Interviewer: How does a nanobody grip a mostly helical surface where small and oily side chains lie among charged ones? That is the problem posed by this DUF4102 domain-containing protein from Methylobacterium.

The target is: MSLLNPTAALARAVAGVAAQGFVVVARNTRGDSVYLKPDGCTYALRISNHARTPKQRKNHPDAITSLVIRASTGPAQVDALVETALRNFAGERRKREGDRGGKNDEPAVP

The starting nanobody, numbered sequentially rather than by an antibody scheme, is: QVQLVESGGGLVQAEGSLRLSCLVSGDVAGLFKMGWYRQAPGKQREFVARIGLFGDTEYADSVRGRFTISKDNSKKTLYLQMGSLQPEDTAVYYCRLLFGREYWGQGTQVTVSS

The predicted pose of the binder on its target:
Amino acid sequence: MSLLNPTAALARAVAGVAAQGFVVVARNTRGDSVYLKPDGCTYALRISNHARTPKQRKNHPDAITSLVIRASTGPAQVDALVETALRNFAGERRKREGDRGGKNDEPAVP
Amino acid sequence: QVQLVESGGGLVQAEGSLRLSCLVSGDVAGLFKMGWYRQAPGKQREFVARIGLFGDTEYADSVRGRFTISKDNSKKTLYLQMGSLQPEDTAVYYCRLLFGREYWGQGTQVTVSS
């Protein structure tokens, strides 16, 4: 089983997330940090070859989870990482939408 | 938690068609590593069709060309369109999801009369 170099592993991960209906909404100039959103969602999933910096957090505050692939990685392992990233994103999205939905949908009435 | 609910089974004449649905409840962020399995009385559960992370599909030889697996991410539903049904397709059809762990639905009965 051949390993994918980090660039190829990133590309595979991006394709896997996009196949779930996510769209790429941003990427850095080098193309090694990619931000994707599901349809109709204000939150992004970050996929990158490197750890997120404070500047990147400031520039992309809507990215609520991140998948980082630094090393050469087999295709099956990339797919497993994507599955985990999607699960983490779903959980984090639900937490944030539940908090906002509960406060935003009901008027404050004693 | 994640739950799977199959529907769309029933009685149909040979050469007929049915569409099975599998509604996924819970937050899974996508419909992948899902598939359909079936079990006829007295037989082992067997693979029918699956859909992968990239939307790629795979079918058992016995159903290739007659059955089509598909999904609708917005409705959180996996489908199995079954055409050219034969009596040997009679079984309980189960939806399966692998998302951290394995999940199964309760099954929906498909009966094909000659």

Designer: It has to reconcile nonpolar packing with polar pairing. Every structure and binding verdict here comes from computation, not measurement.

Interviewer: The first trial is G52K+G55N, at two CDR2 glycines without steady target contacts.

Designer: The variant is a better predicted binder and becomes the incumbent. Lys52 stays unengaged, Asn55 grazes the target's Ala19, and framework Asn73 gains contact with the target's Gly21. Replacing glycines may steady the loop, but neither substitution is isolated.

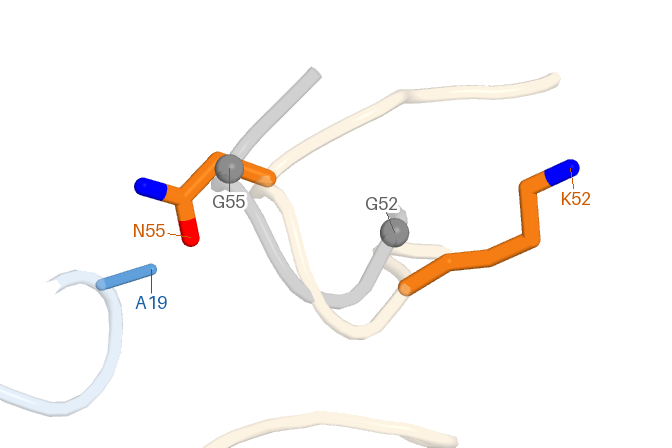
G52K+G55N near target Ala19, with old side chains gray, new ones orange and target residues blue. Throughout, dashed lines are the polar contacts of just the one model drawn; the description keeps to bonds found in a majority of the models.

Interviewer: What about F99W? In CDR3, Phe99 rests against the target's Arg87 and Ala90.

Designer: This is a better predicted binder, so Trp99 stays. It contacts only Arg87, which leaves the gain unexplained, though a broader ring may suit arginine's flat, charged end.

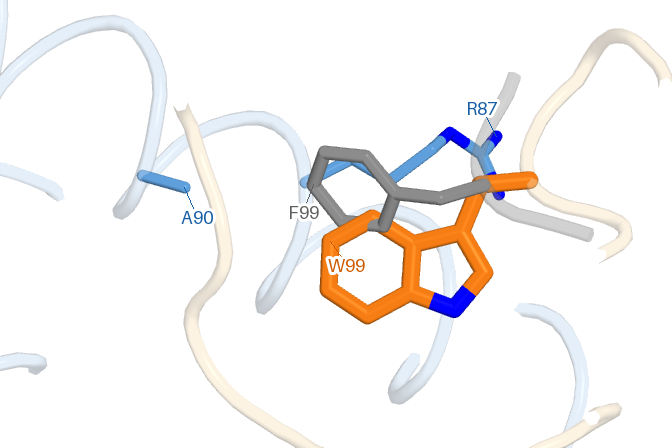
F99W with target Arg87 and Ala90.

Interviewer: G30K changes a CDR1 glycine that just brushes the target's Gln20.

Designer: It is a far poorer predicted binder. Lys30 packs against Gln20 and hydrogen-bonds to its backbone, but the binder's Leu31 loses its own bond to Gln20, and Ala29 leaves the target's Phe22 and Leu86. The added side chain seems to displace the loop.

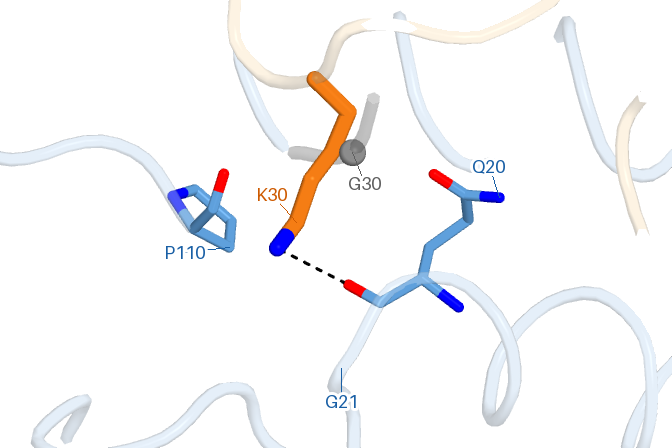
G30K with target Gln20, Gly21 and Pro110.

Interviewer: And L53G? CDR2's Leu53 lies against the target's Gly16, Asp79 and Val82, while its backbone bonds to Gln20.

Designer: The result is a much poorer predicted binder, with no reliable pose. Glycine probably leaves that patch unfilled and loosens the loop.

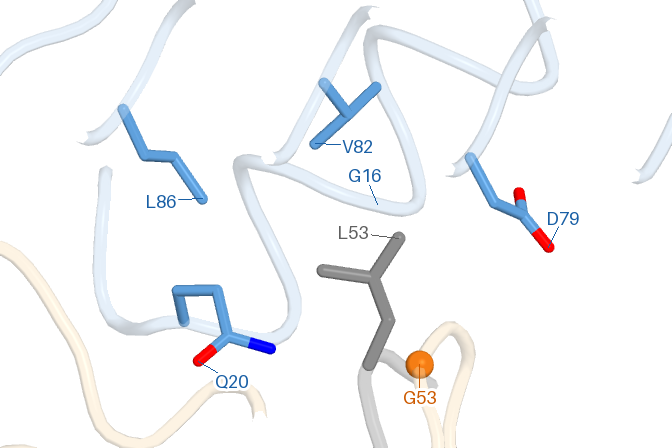
L53G with target Gly16, Gln20, Asp79, Val82 and Leu86.

Interviewer: L53A puts a methyl group at the same spot.

Designer: Again we have a far poorer predicted binder that cannot be placed confidently. That points to lost bulk, beyond glycine's flexibility.

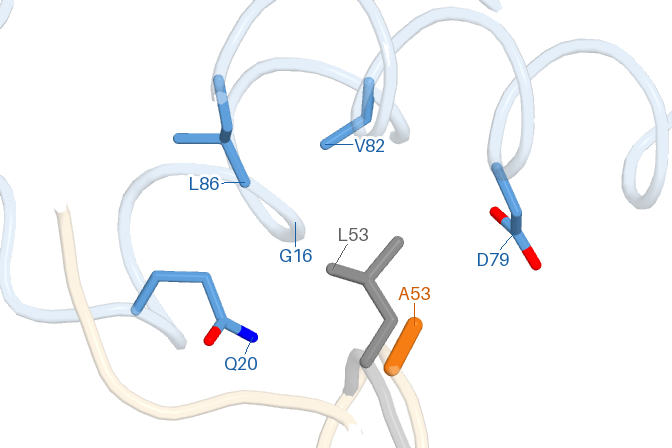
L53A with target Gly16, Gln20, Asp79, Val82 and Leu86.

Interviewer: Consider D27E+L31D in CDR1. Asp27 touches the target's Ala90 and forms a salt bridge with Arg94; Leu31 bonds to Gln20 through its backbone.

Designer: The pair is a much poorer predicted binder, and its docking is uncertain. A longer acid might misalign the bridge, or a charge replacing leucine might unsettle the loop.

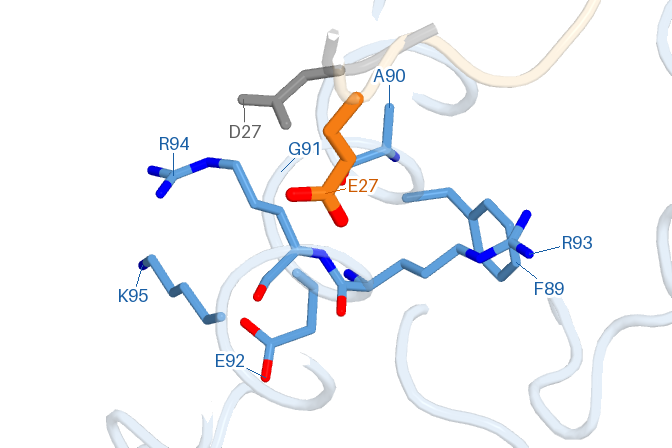
D27E, overlaid on the earlier design's pose, with target Ala90, Arg93 and Arg94.

Interviewer: What happens with F32N+W99E? CDR1's Phe32 covers the target's Gln20, Glu83 and Leu86, and Trp99 meets Arg87.

Designer: This is a far poorer predicted binder, with no dependable pose. Exchanging two aromatic rings for smaller polar groups probably removes too much packing surface.

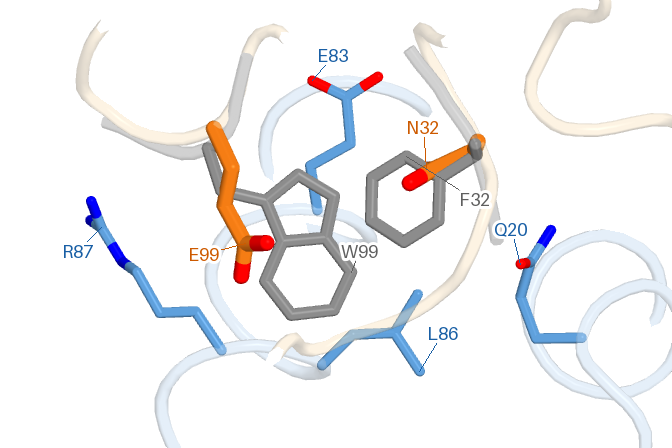
F32N+W99E with target Gln20, Glu83, Leu86 and Arg87.

Interviewer: Now A29V+F54L. CDR1's Ala29 touches the target's Phe22 and Leu86, while CDR2's Phe54 touches Arg12, Ala15, Gly16 and Asp79.

Designer: A better predicted binder emerges, and both substitutions carry forward. Val29 meets Phe22, Phe89 and Ala90; Leu54 keeps its predecessor's partners except Asp79. The binder's Asp27 also gains a bridge to Arg93, and Trp99 reaches Ala90. Valine plausibly fills the hydrophobic patch more fully, though either substitution could be responsible.

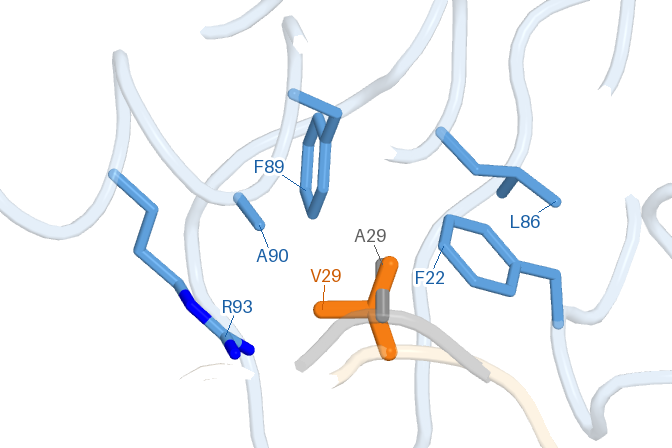
A29V with target Phe22, Leu86, Phe89, Ala90 and Arg93.

Interviewer: G30D+L54G alters the glycine beside the target's Gln20 and the leucine on Arg12, Ala15 and Gly16.

Designer: That makes a much poorer predicted binder, lacking a trustworthy pose. Crowding at position 30 and lost packing at 54 are both plausible causes.

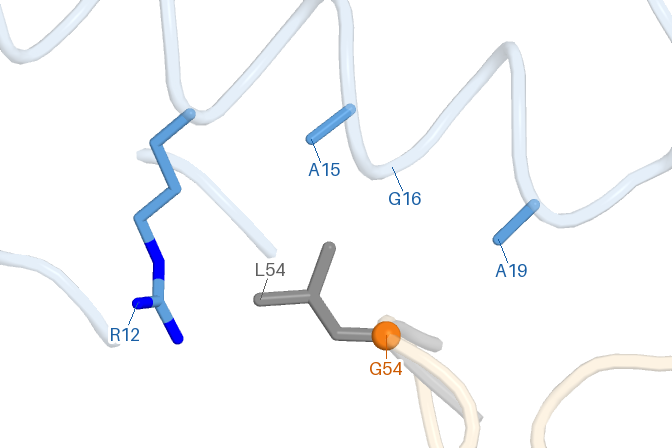
L54G, overlaid on the earlier design's pose, with target Arg12, Ala15, Gly16 and Ala19.

Interviewer: How about L54F+W99F? Leu54 has those same partners, and Trp99 now spans the target's Leu86, Arg87 and Ala90.

Designer: It is a poorer predicted binder. Phe54 keeps leucine's contacts, but Phe99 holds only Arg87, and the binder's Asn73 loses Ala19 and Gly21. The smaller ring at 99 may contribute, consistent with the earlier single substitution there.

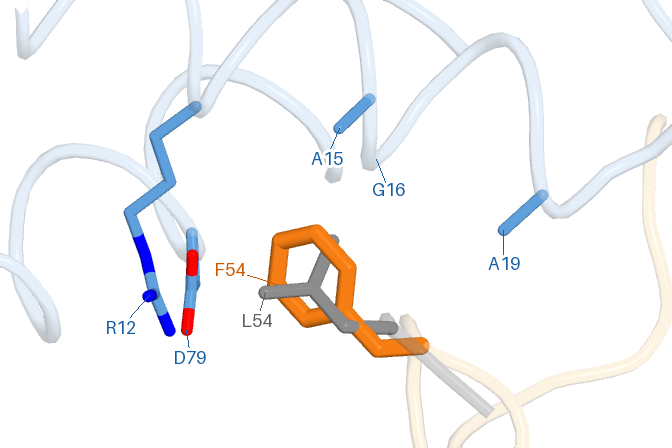
L54F with target Arg12, Ala15, Gly16, Ala19 and Asp79.

Interviewer: L54F+W99D starts from the same two residues and contacts.

Designer: This one is a far poorer predicted binder. Asp99 forms a salt bridge with the target's Arg87, but tryptophan's packing disappears, and Asp27 loses Ala90 and Arg93. Since both variants carry Phe54, the comparison suggests that a ring at 99 is worth more than a complementary charge.

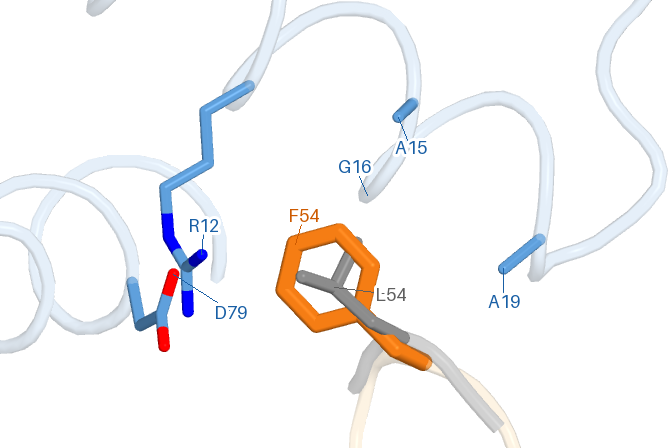
L54F with target Arg12, Ala15, Gly16, Ala19 and Asp79.

Interviewer: E102D shortens a CDR3 acid that has no regular target partner.

Designer: It is about as good a predicted binder as the incumbent, which stays. Asp102 is equally unengaged and keeps the charge.

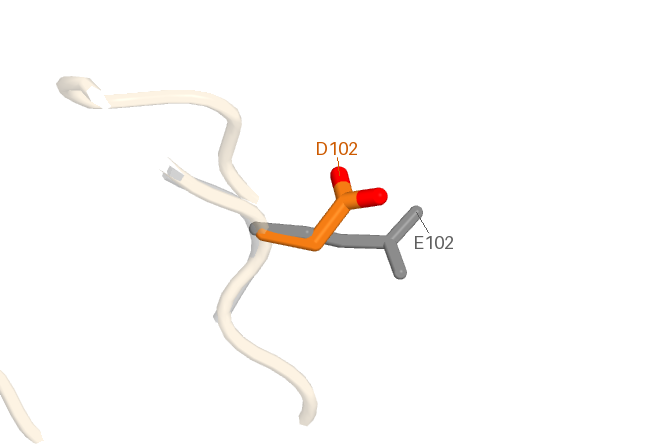
E102D, with no target residue near enough to draw.

Interviewer: Take D27P+L53V. Asp27 touches the target's Ala90 and bridges to Arg93 and Arg94; Leu53 still covers Gly16, Asp79 and Val82.

Designer: Together they give a much poorer predicted binder. Pro27 touches Arg94 but cannot form salt bridges. Val53 keeps the backbone bond to Gln20, yet trades Val82 for Glu83. Lost charge pairing and shorter reach could both matter.

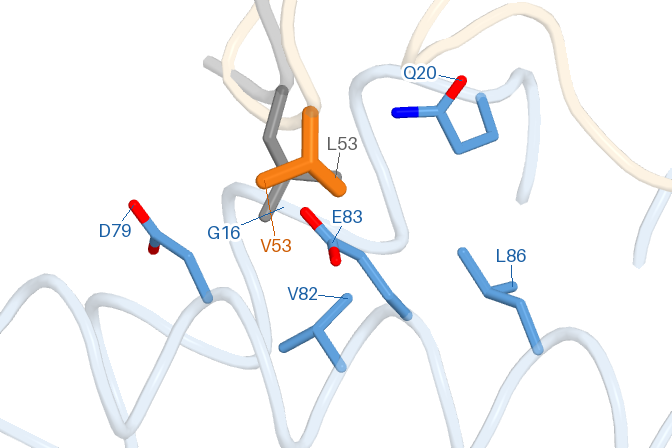
L53V with target Gly16, Gln20, Asp79, Val82, Glu83 and Leu86.

Interviewer: And V28I, at a CDR1 valine with no lasting target contact?

Designer: The variant is a comparable predicted binder and is not adopted. Ile28 only skims the target's Ala90 and Arg93, apparently too lightly to matter.

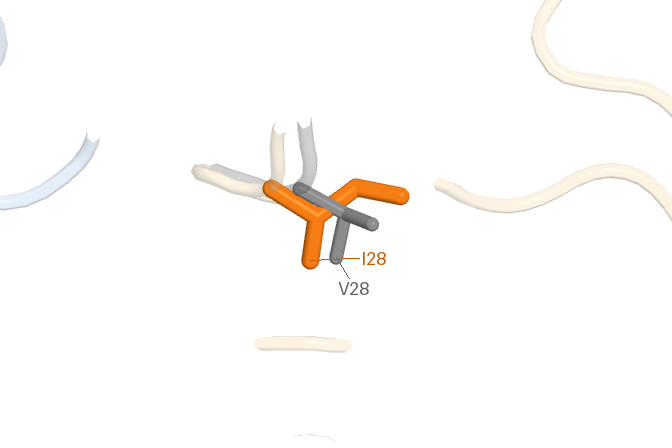
V28I, with no target residue close enough to show.

Interviewer: F32Y+N55W changes the ring on the target's Gln20, Glu83 and Leu86, and the asparagine grazing Ala19.

Designer: This is a poorer predicted binder. Tyr32 keeps all those partners and Trp55 packs against Ala19, so the contacts don't explain the decline. Burying a hydroxyl or fitting a large ring may carry a cost.

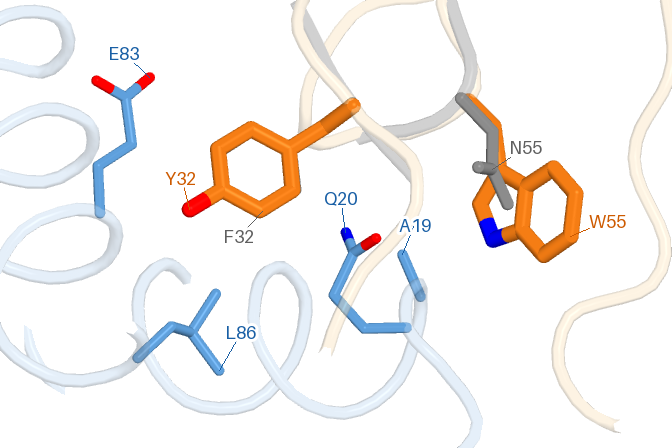
F32Y+N55W with target Ala19, Gln20, Glu83 and Leu86.

Interviewer: What does L54V do to the leucine on the target's Arg12, Ala15 and Gly16?

Designer: It yields a poorer predicted binder. Val54 makes only glancing contact with Arg12, Gly16, Ala19 and Asp79, and is probably too short to lie snugly on the helix.

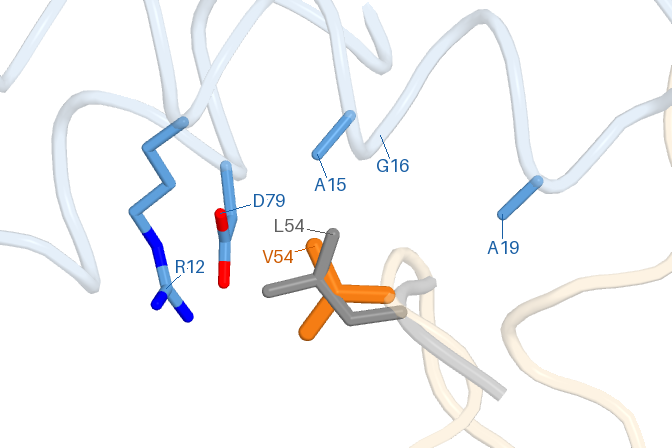
L54V with target Arg12, Ala15, Gly16, Ala19 and Asp79.

Interviewer: L54F+N55G replaces that leucine along with the asparagine beside the target's Ala19.

Designer: The outcome is a far poorer predicted binder. Phe54 retains leucine's partners, Gly55 has no steady contact, and the binder's Asn73 loses Gly21. Glycine may loosen CDR2, but phenylalanine could share the blame.

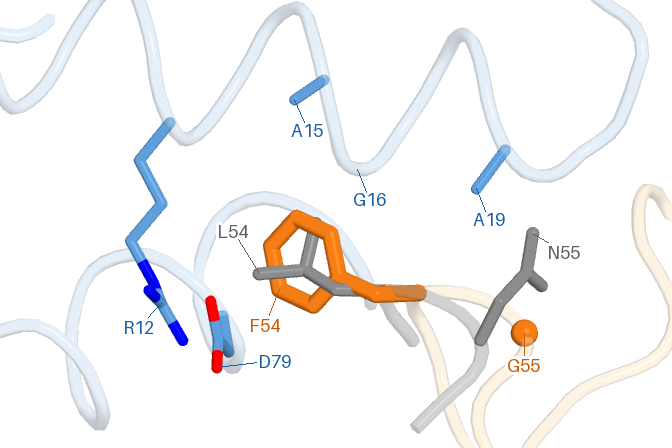
L54F+N55G with target Arg12, Ala15, Gly16, Ala19 and Asp79.

Interviewer: Then K33R+L98D? CDR1's Lys33 packs against the target's Glu83 and forms a salt bridge with it; CDR3's Leu98 has no steady contact.

Designer: This is a better predicted binder and takes over as the incumbent. Arg33 preserves both interactions, Asp98 stays unengaged, and the binder's Leu53 now reaches Glu83 too. Arginine's broad charged group may pair better with glutamate, but the two effects cannot be separated.

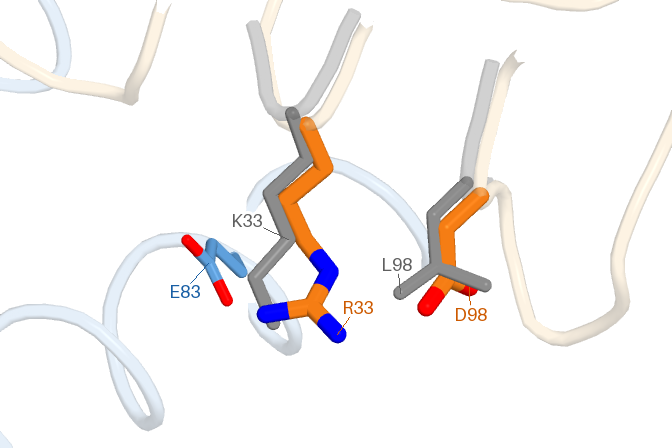
K33R+L98D with target Glu83.

Interviewer: Which design comes out best overall?

Designer: That one, carrying A29V+K33R+G52K+F54L+G55N+L98D+F99W. It is a far better predicted binder than the start, with a confidently modelled interface.

Its sequence is: QVQLVESGGGLVQAEGSLRLSCLVSGDVVGLFRMGWYRQAPGKQREFVARIKLLNDTEYADSVRGRFTISKDNSKKTLYLQMGSLQPEDTAVYYCRLDWGREYWGQGTQVTVSS

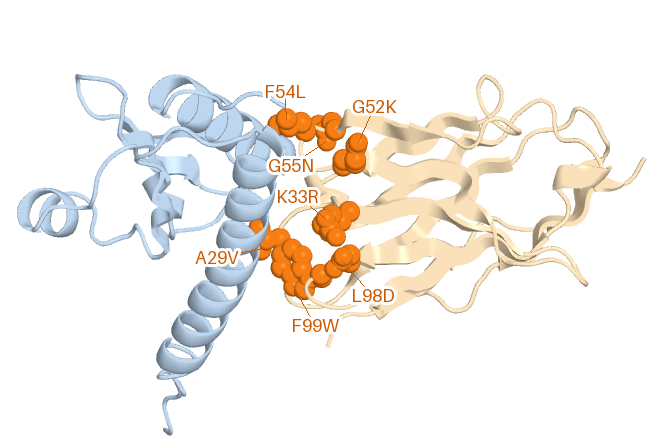
The final complex, with the target pale blue, the binder pale orange and side chains differing from the start as orange spheres.

Interviewer: So what does this target want from a binder?

Designer: The predictions favor well-fitted nonpolar packing. The binder's Leu53 covers the target's Gly16, Asp79, Val82 and Glu83, while Leu54 lies on Arg12, Ala15 and Gly16. Val29 meets Phe22, Phe89 and Ala90. Aromatic rings suit position 32, against Gln20, Glu83 and Leu86, and position 99, where tryptophan does best against Arg87.

Polar contacts complete the modelled interface. The binder's Asp27 pairs with Arg94 and Arg33 with Glu83, while the Leu31 and Leu53 backbones and framework Lys71 and Asn73 hydrogen-bond around the target's Ala19 and Gln20.

The predictions argue against shrinking either CDR2 leucine, giving Gly30 a charged side chain, or trading the aromatic rings for small polar groups, even when that creates a salt bridge.